The starting design was a nanobody modelled against a largely helical surface of a LysR family transcriptional regulator from Xenorhabdus griffiniae. Binding changes described here were predicted rather than measured, as were all the structures. Residues are numbered sequentially along each chain, not by an antibody scheme.

Target: QYSLKIVNFMLSHINGVVMILSKKINHFFSVVECGSFKNASKRIHISPPALCKSISDIEEILEVKLFNRSNKGATLTAQGENLYKYLLPIRDNVESIRSRFLQSKKKKNLK

Starting nanobody: QVQLQESGGGLVQAGGSLRLSCAASGSISSIYYSGWYRQAPGKQRELLASITSGGYIFYADSVKDRFTISRDNAKNTVYLQINSLKPEDTAVYYCNSLIALSSGRIRHYWGQGTQVTVSS

Folding the sequences together gives this model.
């Protein structure tokens, strides 16, 4: 059973997938790829507490745990692995599209 | 058991180039992400470049015009071409890959590192 706040948050994320409102999703990718909250927070230039809060917000809304955390890093839970697998192709497609436009710009500059 | 093996490091004069390789071996289901890092003495390890299984590439600002990452899925190998080398590029270079095991678990693996030394 979801509260109105959770439903509204989820609908906002659905409507804004392209809007980069998914900073929390980008934070998730950073933790997965860096293997720790400390390294991810340095890479994306936010404080570790802010990054932890961002991940906890996703976990609260989805009612799952995404990471096993330790002093030595962060590993994915089974649900975290599922989320990563489902989201990765979406991000890769978006970035591929962006790269095509930037690549066209590079070709003009190299002439 | 999964292992990452870097190669291609060495001594090179400033302005030169090297091609680093990171070959993954063992019972690998998928490689989702690979990154190249470096660590100079007394400094923290820094991410230089990364590539996903879908081909998304990131470069750190410090290297984006000189370094090129690529992967060969058939060989489970990721490459880092490092051009226009400067003495400040001297470091141990490491690869890290996010790998799915046959069990379905997804974990990071690190190579042992390869030394790159750039003389002036």

In CDR1, Tyr32 lay against the target's Tyr84 and Leu88, while Tyr33 met target Glu33 and Arg43. CDR2 reached the target's Leu88 and Asp92. In CDR3, Arg105, Ile106 and Arg107 gathered around target Glu81, Leu98 rested on target Tyr84, and His108 hydrogen-bonded to the backbone of target Val32 and Glu33. Each candidate was made from, and compared with, the best design so far, called the template.

The first candidate, G54N/Y56V/A100D, was predicted to stabilize the complex and became the template. In CDR2, Asn54 lay against target Asp92 and hydrogen-bonded to it, as the glycine backbone had, while Val56 settled onto target Glu95, which tyrosine had only grazed. CDR3 position 100, previously without a lasting contact, now offered a negative charge that paired with target Lys85. The replacements' separate contributions were unresolved.

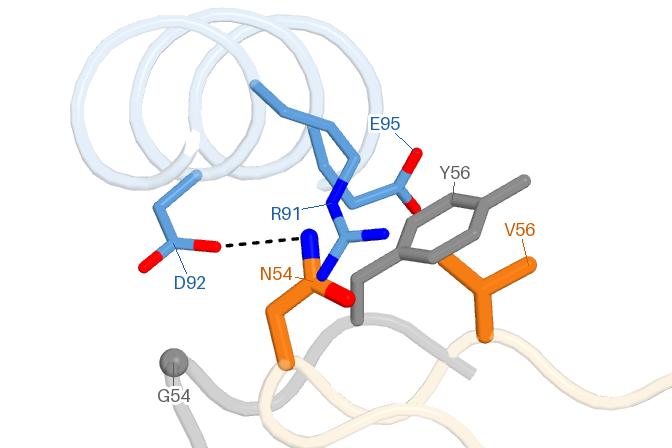
G54N and Y56V beside target Arg91, Asp92 and Glu95, with old side chains gray, new ones orange and target residues blue. Each close-up shows one of several predicted models, with close polar atoms joined by dashes; the text counts only contacts that most of the models share.

S30R/L98V was also predicted to stabilize the complex and was carried forward. CDR1 position 30 stayed off the target, but the shorter Val98 added target Glu33 to leucine's contacts with Val32 and Tyr84. The binder's Tyr32 gained target Lys85, and its Thr52 and Val56 gained Asp92, suggesting a closer fit. The Asp100 salt bridge and hydrogen bonds from binder Tyr33 to target Arg43 and binder His108 to target Val32 were lost.

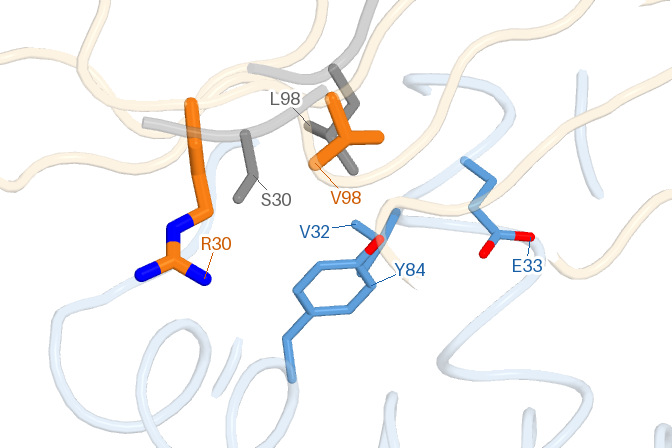
L98V and S30R, shown with target Val32, Glu33 and Tyr84.

For N96K/G104A, the prediction was a strongly destabilized complex. The binder's Asn96 had hydrogen-bonded to the backbone of target Glu33, whereas Gly104 only brushed Glu81. A long lysine may have been unable to replace that short polar link, but the candidate could not be placed reliably.

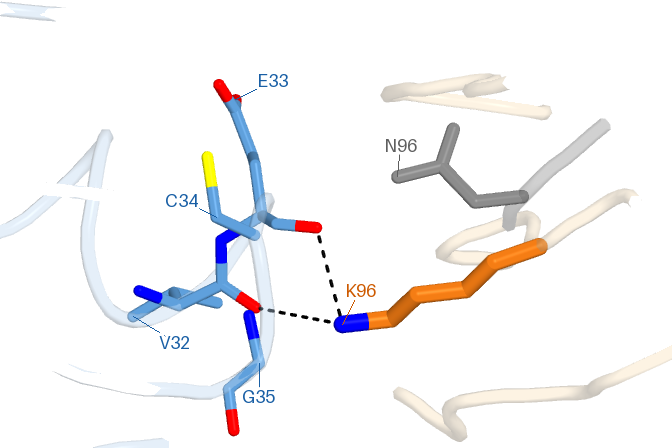
N96K with target Val32, Glu33, Cys34 and Gly35.

Y32H/Y33G was predicted to destabilize the complex greatly. In CDR1, His32 kept target Tyr84 and Leu88 but lost Lys85, and Gly33 had no side chain to cover target Glu33. The binder shifted, and CDR2 lost several contacts with target Asp92. New interactions with the target's Arg91, Arg43 and Lys85 apparently did not compensate.

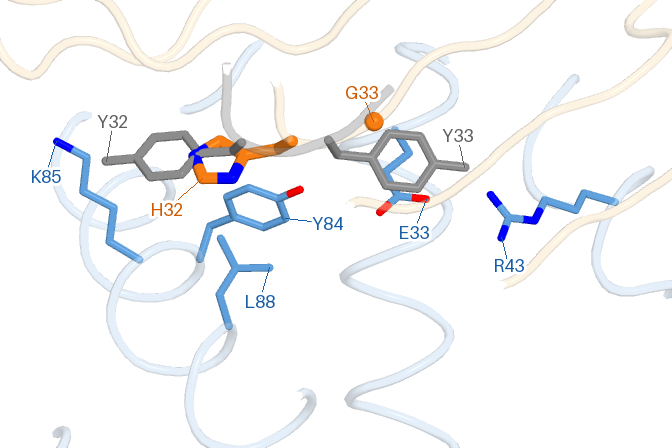
Y32H and Y33G among target Glu33, Arg43, Tyr84, Lys85 and Leu88.

A large predicted destabilization followed V98H/I106K. Binder Ile106 had nestled among target Leu76, Glu81 and Lys85, its backbone bonded to Glu81. The nanobody now adopted another pose, with Lys106 at target Arg43 and His98 only skimming target Glu33 and Arg91. Polar side chains probably suited one or both of these aliphatic positions poorly.

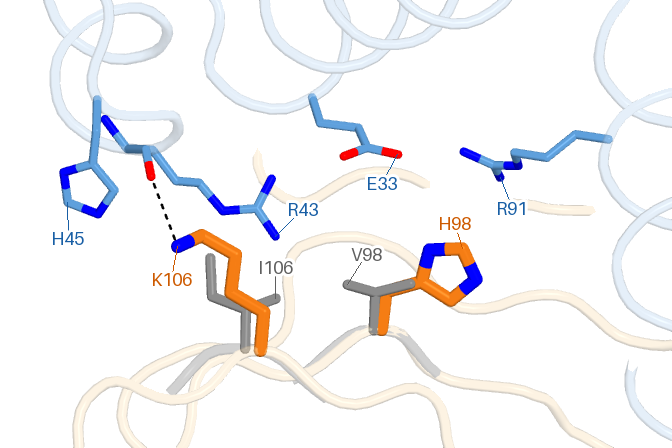
I106K and V98H near target Glu33, Arg43 and Arg91, with the old binder laid onto the new pose.

With Y33M/R107K, the complex was predicted to be far less stable. The binder gave up the ring that lay on target Glu33 and the arginine that touched Thr75 and paired with Glu81. Lysine kept the charge, though not arginine's broad hydrogen-bonding group. No dependable pose emerged to show which loss mattered.

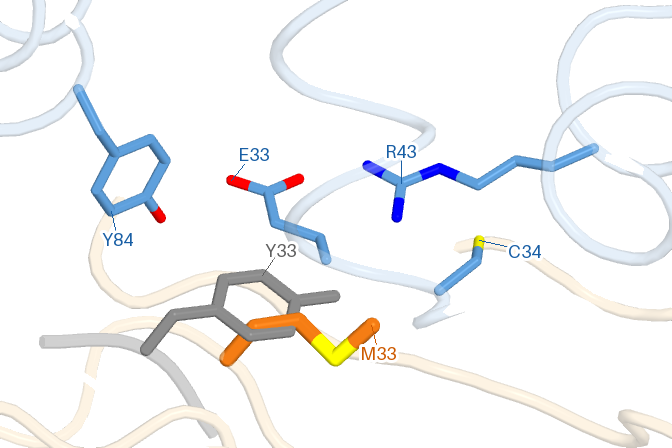
Y33M with target Glu33, Cys34, Arg43 and Tyr84.

G104R/H108Q was predicted to destabilize the complex. Binder Arg104 only grazed target Glu81, as glycine had, despite its complementary charge. Gln108 still covered target Glu33, Cys34 and Gly35 but lacked histidine's hydrogen bond to the Glu33 backbone. Binder Ile106 also lost its backbone bond to Glu81, and Tyr32 its contact with target Lys85, suggesting a looser fit.

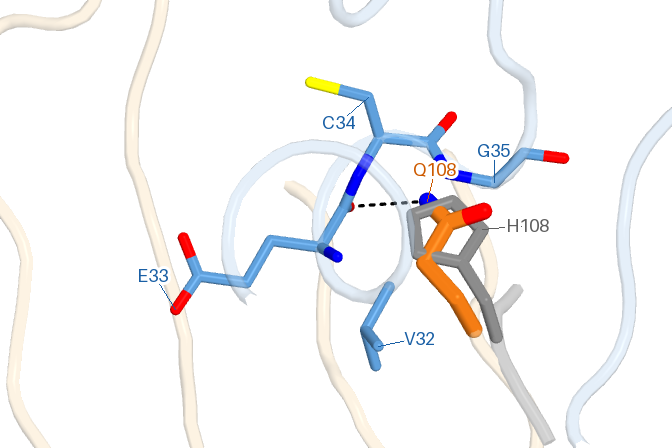
H108Q beside target Val32, Glu33, Cys34 and Gly35.

The candidate G104I/I106G sharply destabilized the modelled complex. Binder Ile104 found no lasting partner, and Gly106 merely brushed target Arg43 in a different pose. Removing the side chain that had spanned target Leu76, Glu81 and Lys85 plausibly cost CDR3 an anchor.

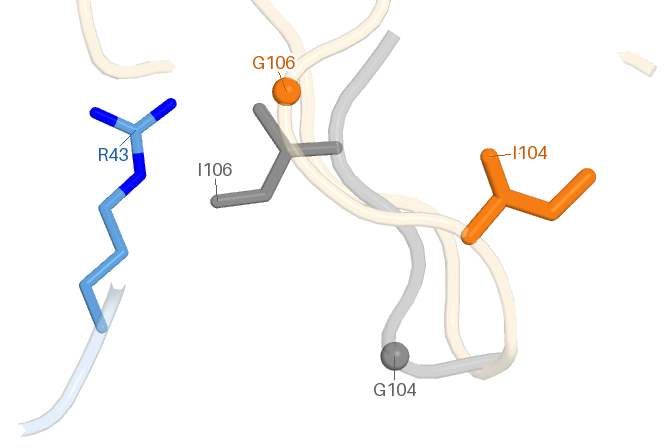
I106G and G104I with target Arg43, the old binder laid onto the new pose.

Y32K alone was predicted to destabilize the complex severely. The binder's tyrosine had spread across target Tyr84, Lys85 and Leu88. A flexible, positive side chain seems a poor match for that greasy patch and its own lysine, although the new placement was too uncertain to confirm this.

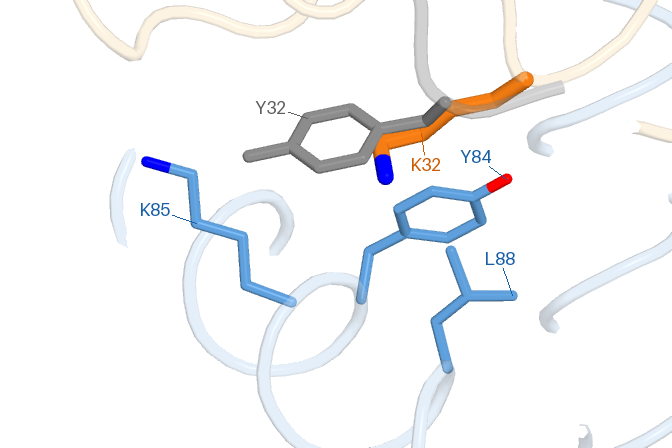
Y32K with target Tyr84, Lys85 and Leu88.

Predicted stability fell steeply with Y32W/V98L/H108T. Binder Trp32 retained tyrosine's partners, but Leu98 lost target Glu33. Thr108 hydrogen-bonded to the backbone of target Val32 instead of Glu33, and of histidine's packing it kept only Gly35. Poorer coverage of Glu33 may explain the result, though tryptophan's bulk could also have contributed.

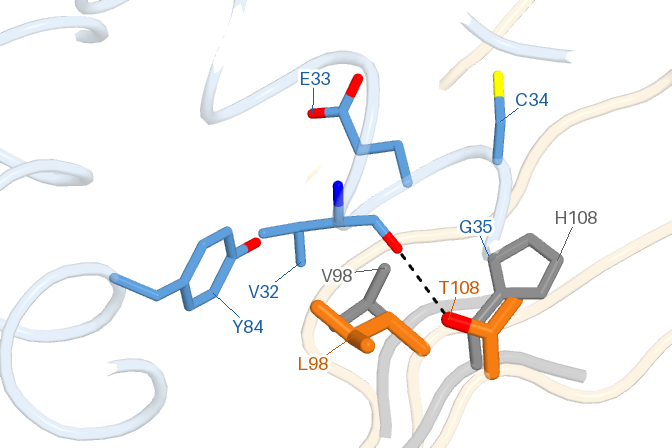
H108T and V98L near target Val32, Glu33, Cys34, Gly35 and Tyr84.

N54G, a return to the starting residue, was predicted to stabilize the complex, and this candidate became the template. Binder Asn54 had by then been resting on target Asp92 without its hydrogen bond, and glycine scarcely reached that residue. A close approach between binder Lys64 and target Lys106 also disappeared. Relief of that repulsion, or an easier CDR2 turn, may have outweighed the lost contact.

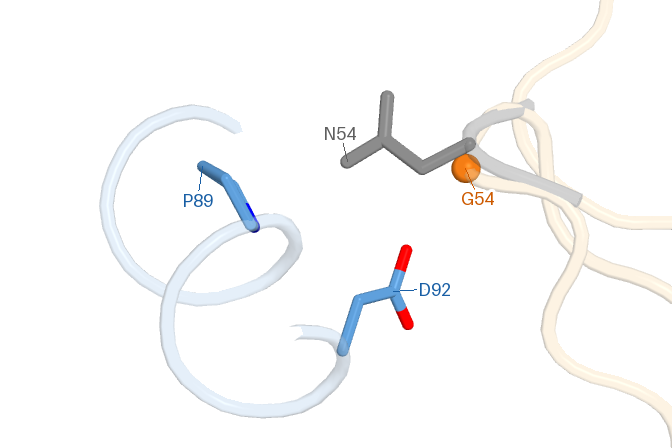
N54G beside target Pro89 and Asp92.

S53F/G104N/R107N destabilized the complex in the prediction. Binder Phe53 remained as marginal to target Leu88 as serine had been, and Asn104 only skirted target Glu81 and Lys85. The clearest loss was at binder position 107, where the short, neutral asparagine gave up both the salt bridge to Glu81 and the contact with target Thr75.

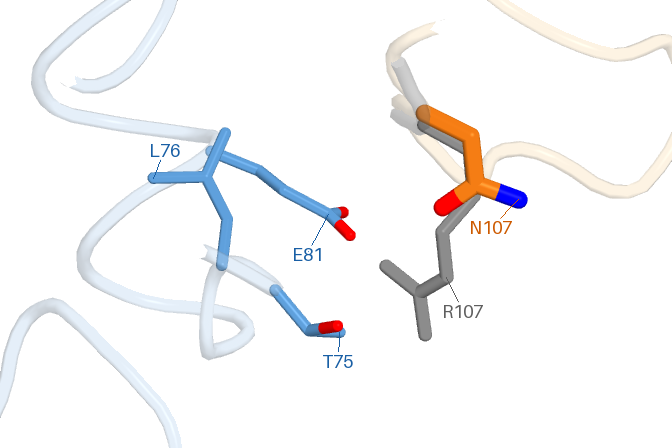
R107N with target Thr75, Leu76 and Glu81.

R105H left the predicted stability essentially unchanged, and the template was kept. The binder's arginine had formed a salt bridge with target Glu81 and a hydrogen bond to the Leu76 backbone, whereas histidine hardly reached Glu81. Those links seemed dispensable, perhaps because binder Arg107 could still pair with the same glutamate.

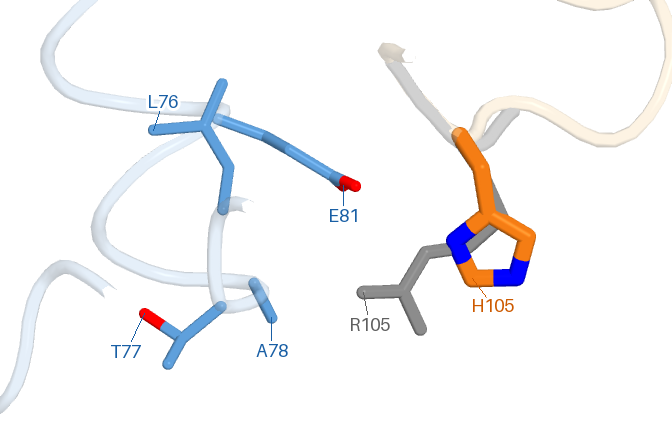
R105H near target Leu76, Thr77, Ala78 and Glu81.

T52N/G54A/H108F was predicted to be strongly destabilizing. Binder Asn52 lost threonine's packing against target Leu88 and Asp92 and its hydrogen bond to the latter, although Ala54 touched Asp92. Phe108 lay on target Val32 and Gly35, but its nonpolar ring could not hydrogen-bond to the Glu33 backbone. Binder Tyr32, Leu47 and Val56 also shed contacts, and a restored salt bridge from binder Asp100 to target Lys85 apparently could not offset the losses.

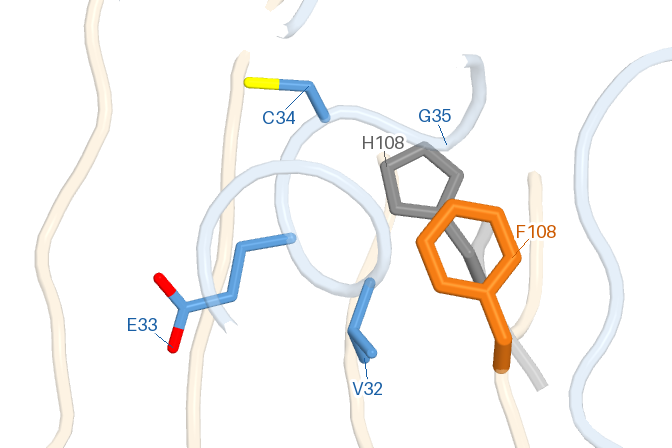
H108F beside target Val32, Glu33, Cys34 and Gly35.

On its own, V98M produced a large predicted destabilization of the complex. Like leucine, methionine touched target Val32 and Tyr84 but missed Glu33. The framework gained hydrogen bonds, yet binder Ile106 lost target Leu76, Arg107 lost Thr75, and His108 lost its bond to the Glu33 backbone. The longer side chain probably kept CDR3 from seating closely.

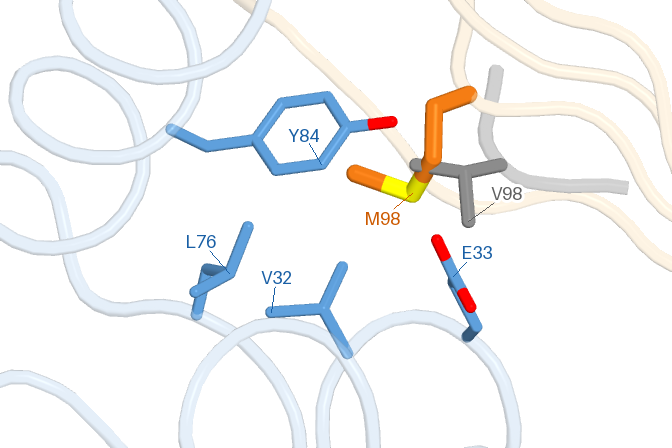
V98M among target Val32, Glu33, Leu76 and Tyr84.

Y32P/V98A/G104S was expected to destabilize the complex heavily. The nanobody took a different pose, in which Pro32 kept only target Leu88, Ala98 just reached that same leucine, and Ser104 brushed target Asp92. Shrinking both binder side chains that had covered target Tyr84 probably left too little surface to hold the original arrangement.

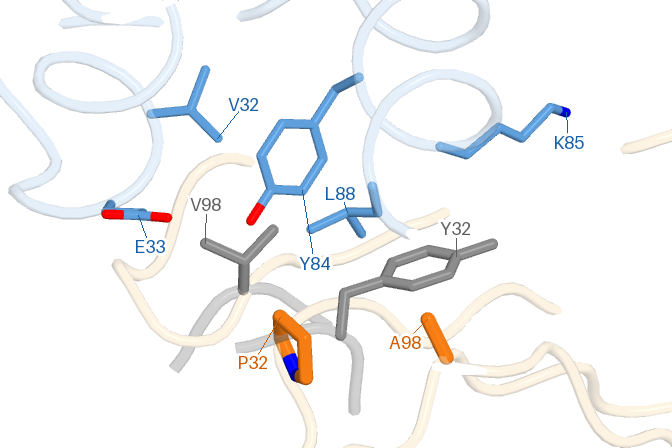
Y32P and V98A with target Val32, Glu33, Tyr84, Lys85 and Leu88.

S102R made no appreciable difference to the predicted stability of the complex and was not retained. Neither serine nor arginine at this CDR3 position engaged the target steadily, so the added charge had no partner.

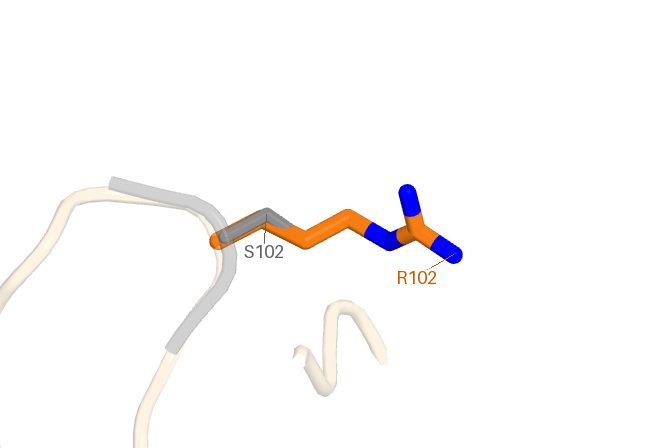
S102R, with no target residue close enough to be drawn.

The best design overall was the template obtained with N54G, which differed from the start by S30R/Y56V/L98V/A100D. Its complex was predicted to be much more stable than the starting one, and its interface was modelled with confidence.

Final nanobody: QVQLQESGGGLVQAGGSLRLSCAASGSISRIYYSGWYRQAPGKQRELLASITSGGVIFYADSVKDRFTISRDNAKNTVYLQINSLKPEDTAVYYCNSVIDLSSGRIRHYWGQGTQVTVSS

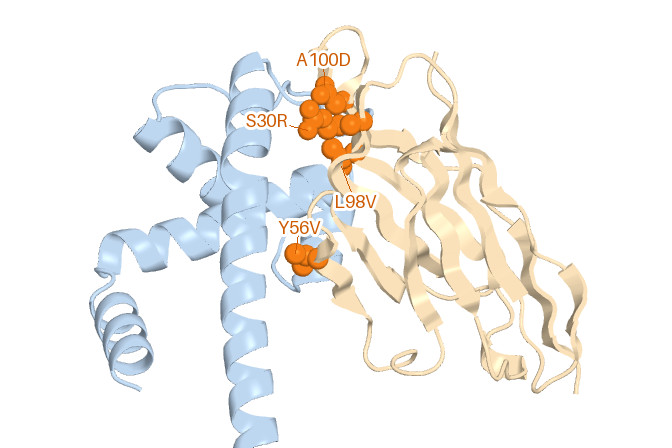
The whole final complex, with the target pale blue, the binder pale orange and side chains that differ from the start as orange spheres.

Against this target, the predictions favored tyrosine at binder position 32, over target Tyr84, Lys85 and Leu88, and compact, branched valine at 98, against target Val32, Glu33 and Tyr84. Lysine at 32 and methionine at 98 were each very costly alone in the models.

Evidence from combined replacements was less direct. It favored keeping binder Tyr33 on target Glu33, with Asn96 and His108 hydrogen-bonding to that residue's backbone, and hydrophobic Ile106 and positively charged Arg107 at target Glu81. In CDR2, the favored set was Thr52 bonded to target Asp92 and Val56 against Asp92 and Glu95, with glycine preferred to asparagine at 54 in a direct comparison. Binder positions 102 and 105 tolerated the replacements tried, and neither Arg30 nor Asp100 held a steady contact in the final model. Overall, the predictions argued against stripping the anchoring side chains, crowding position 98, or trading backbone hydrogen bonds for peripheral contacts.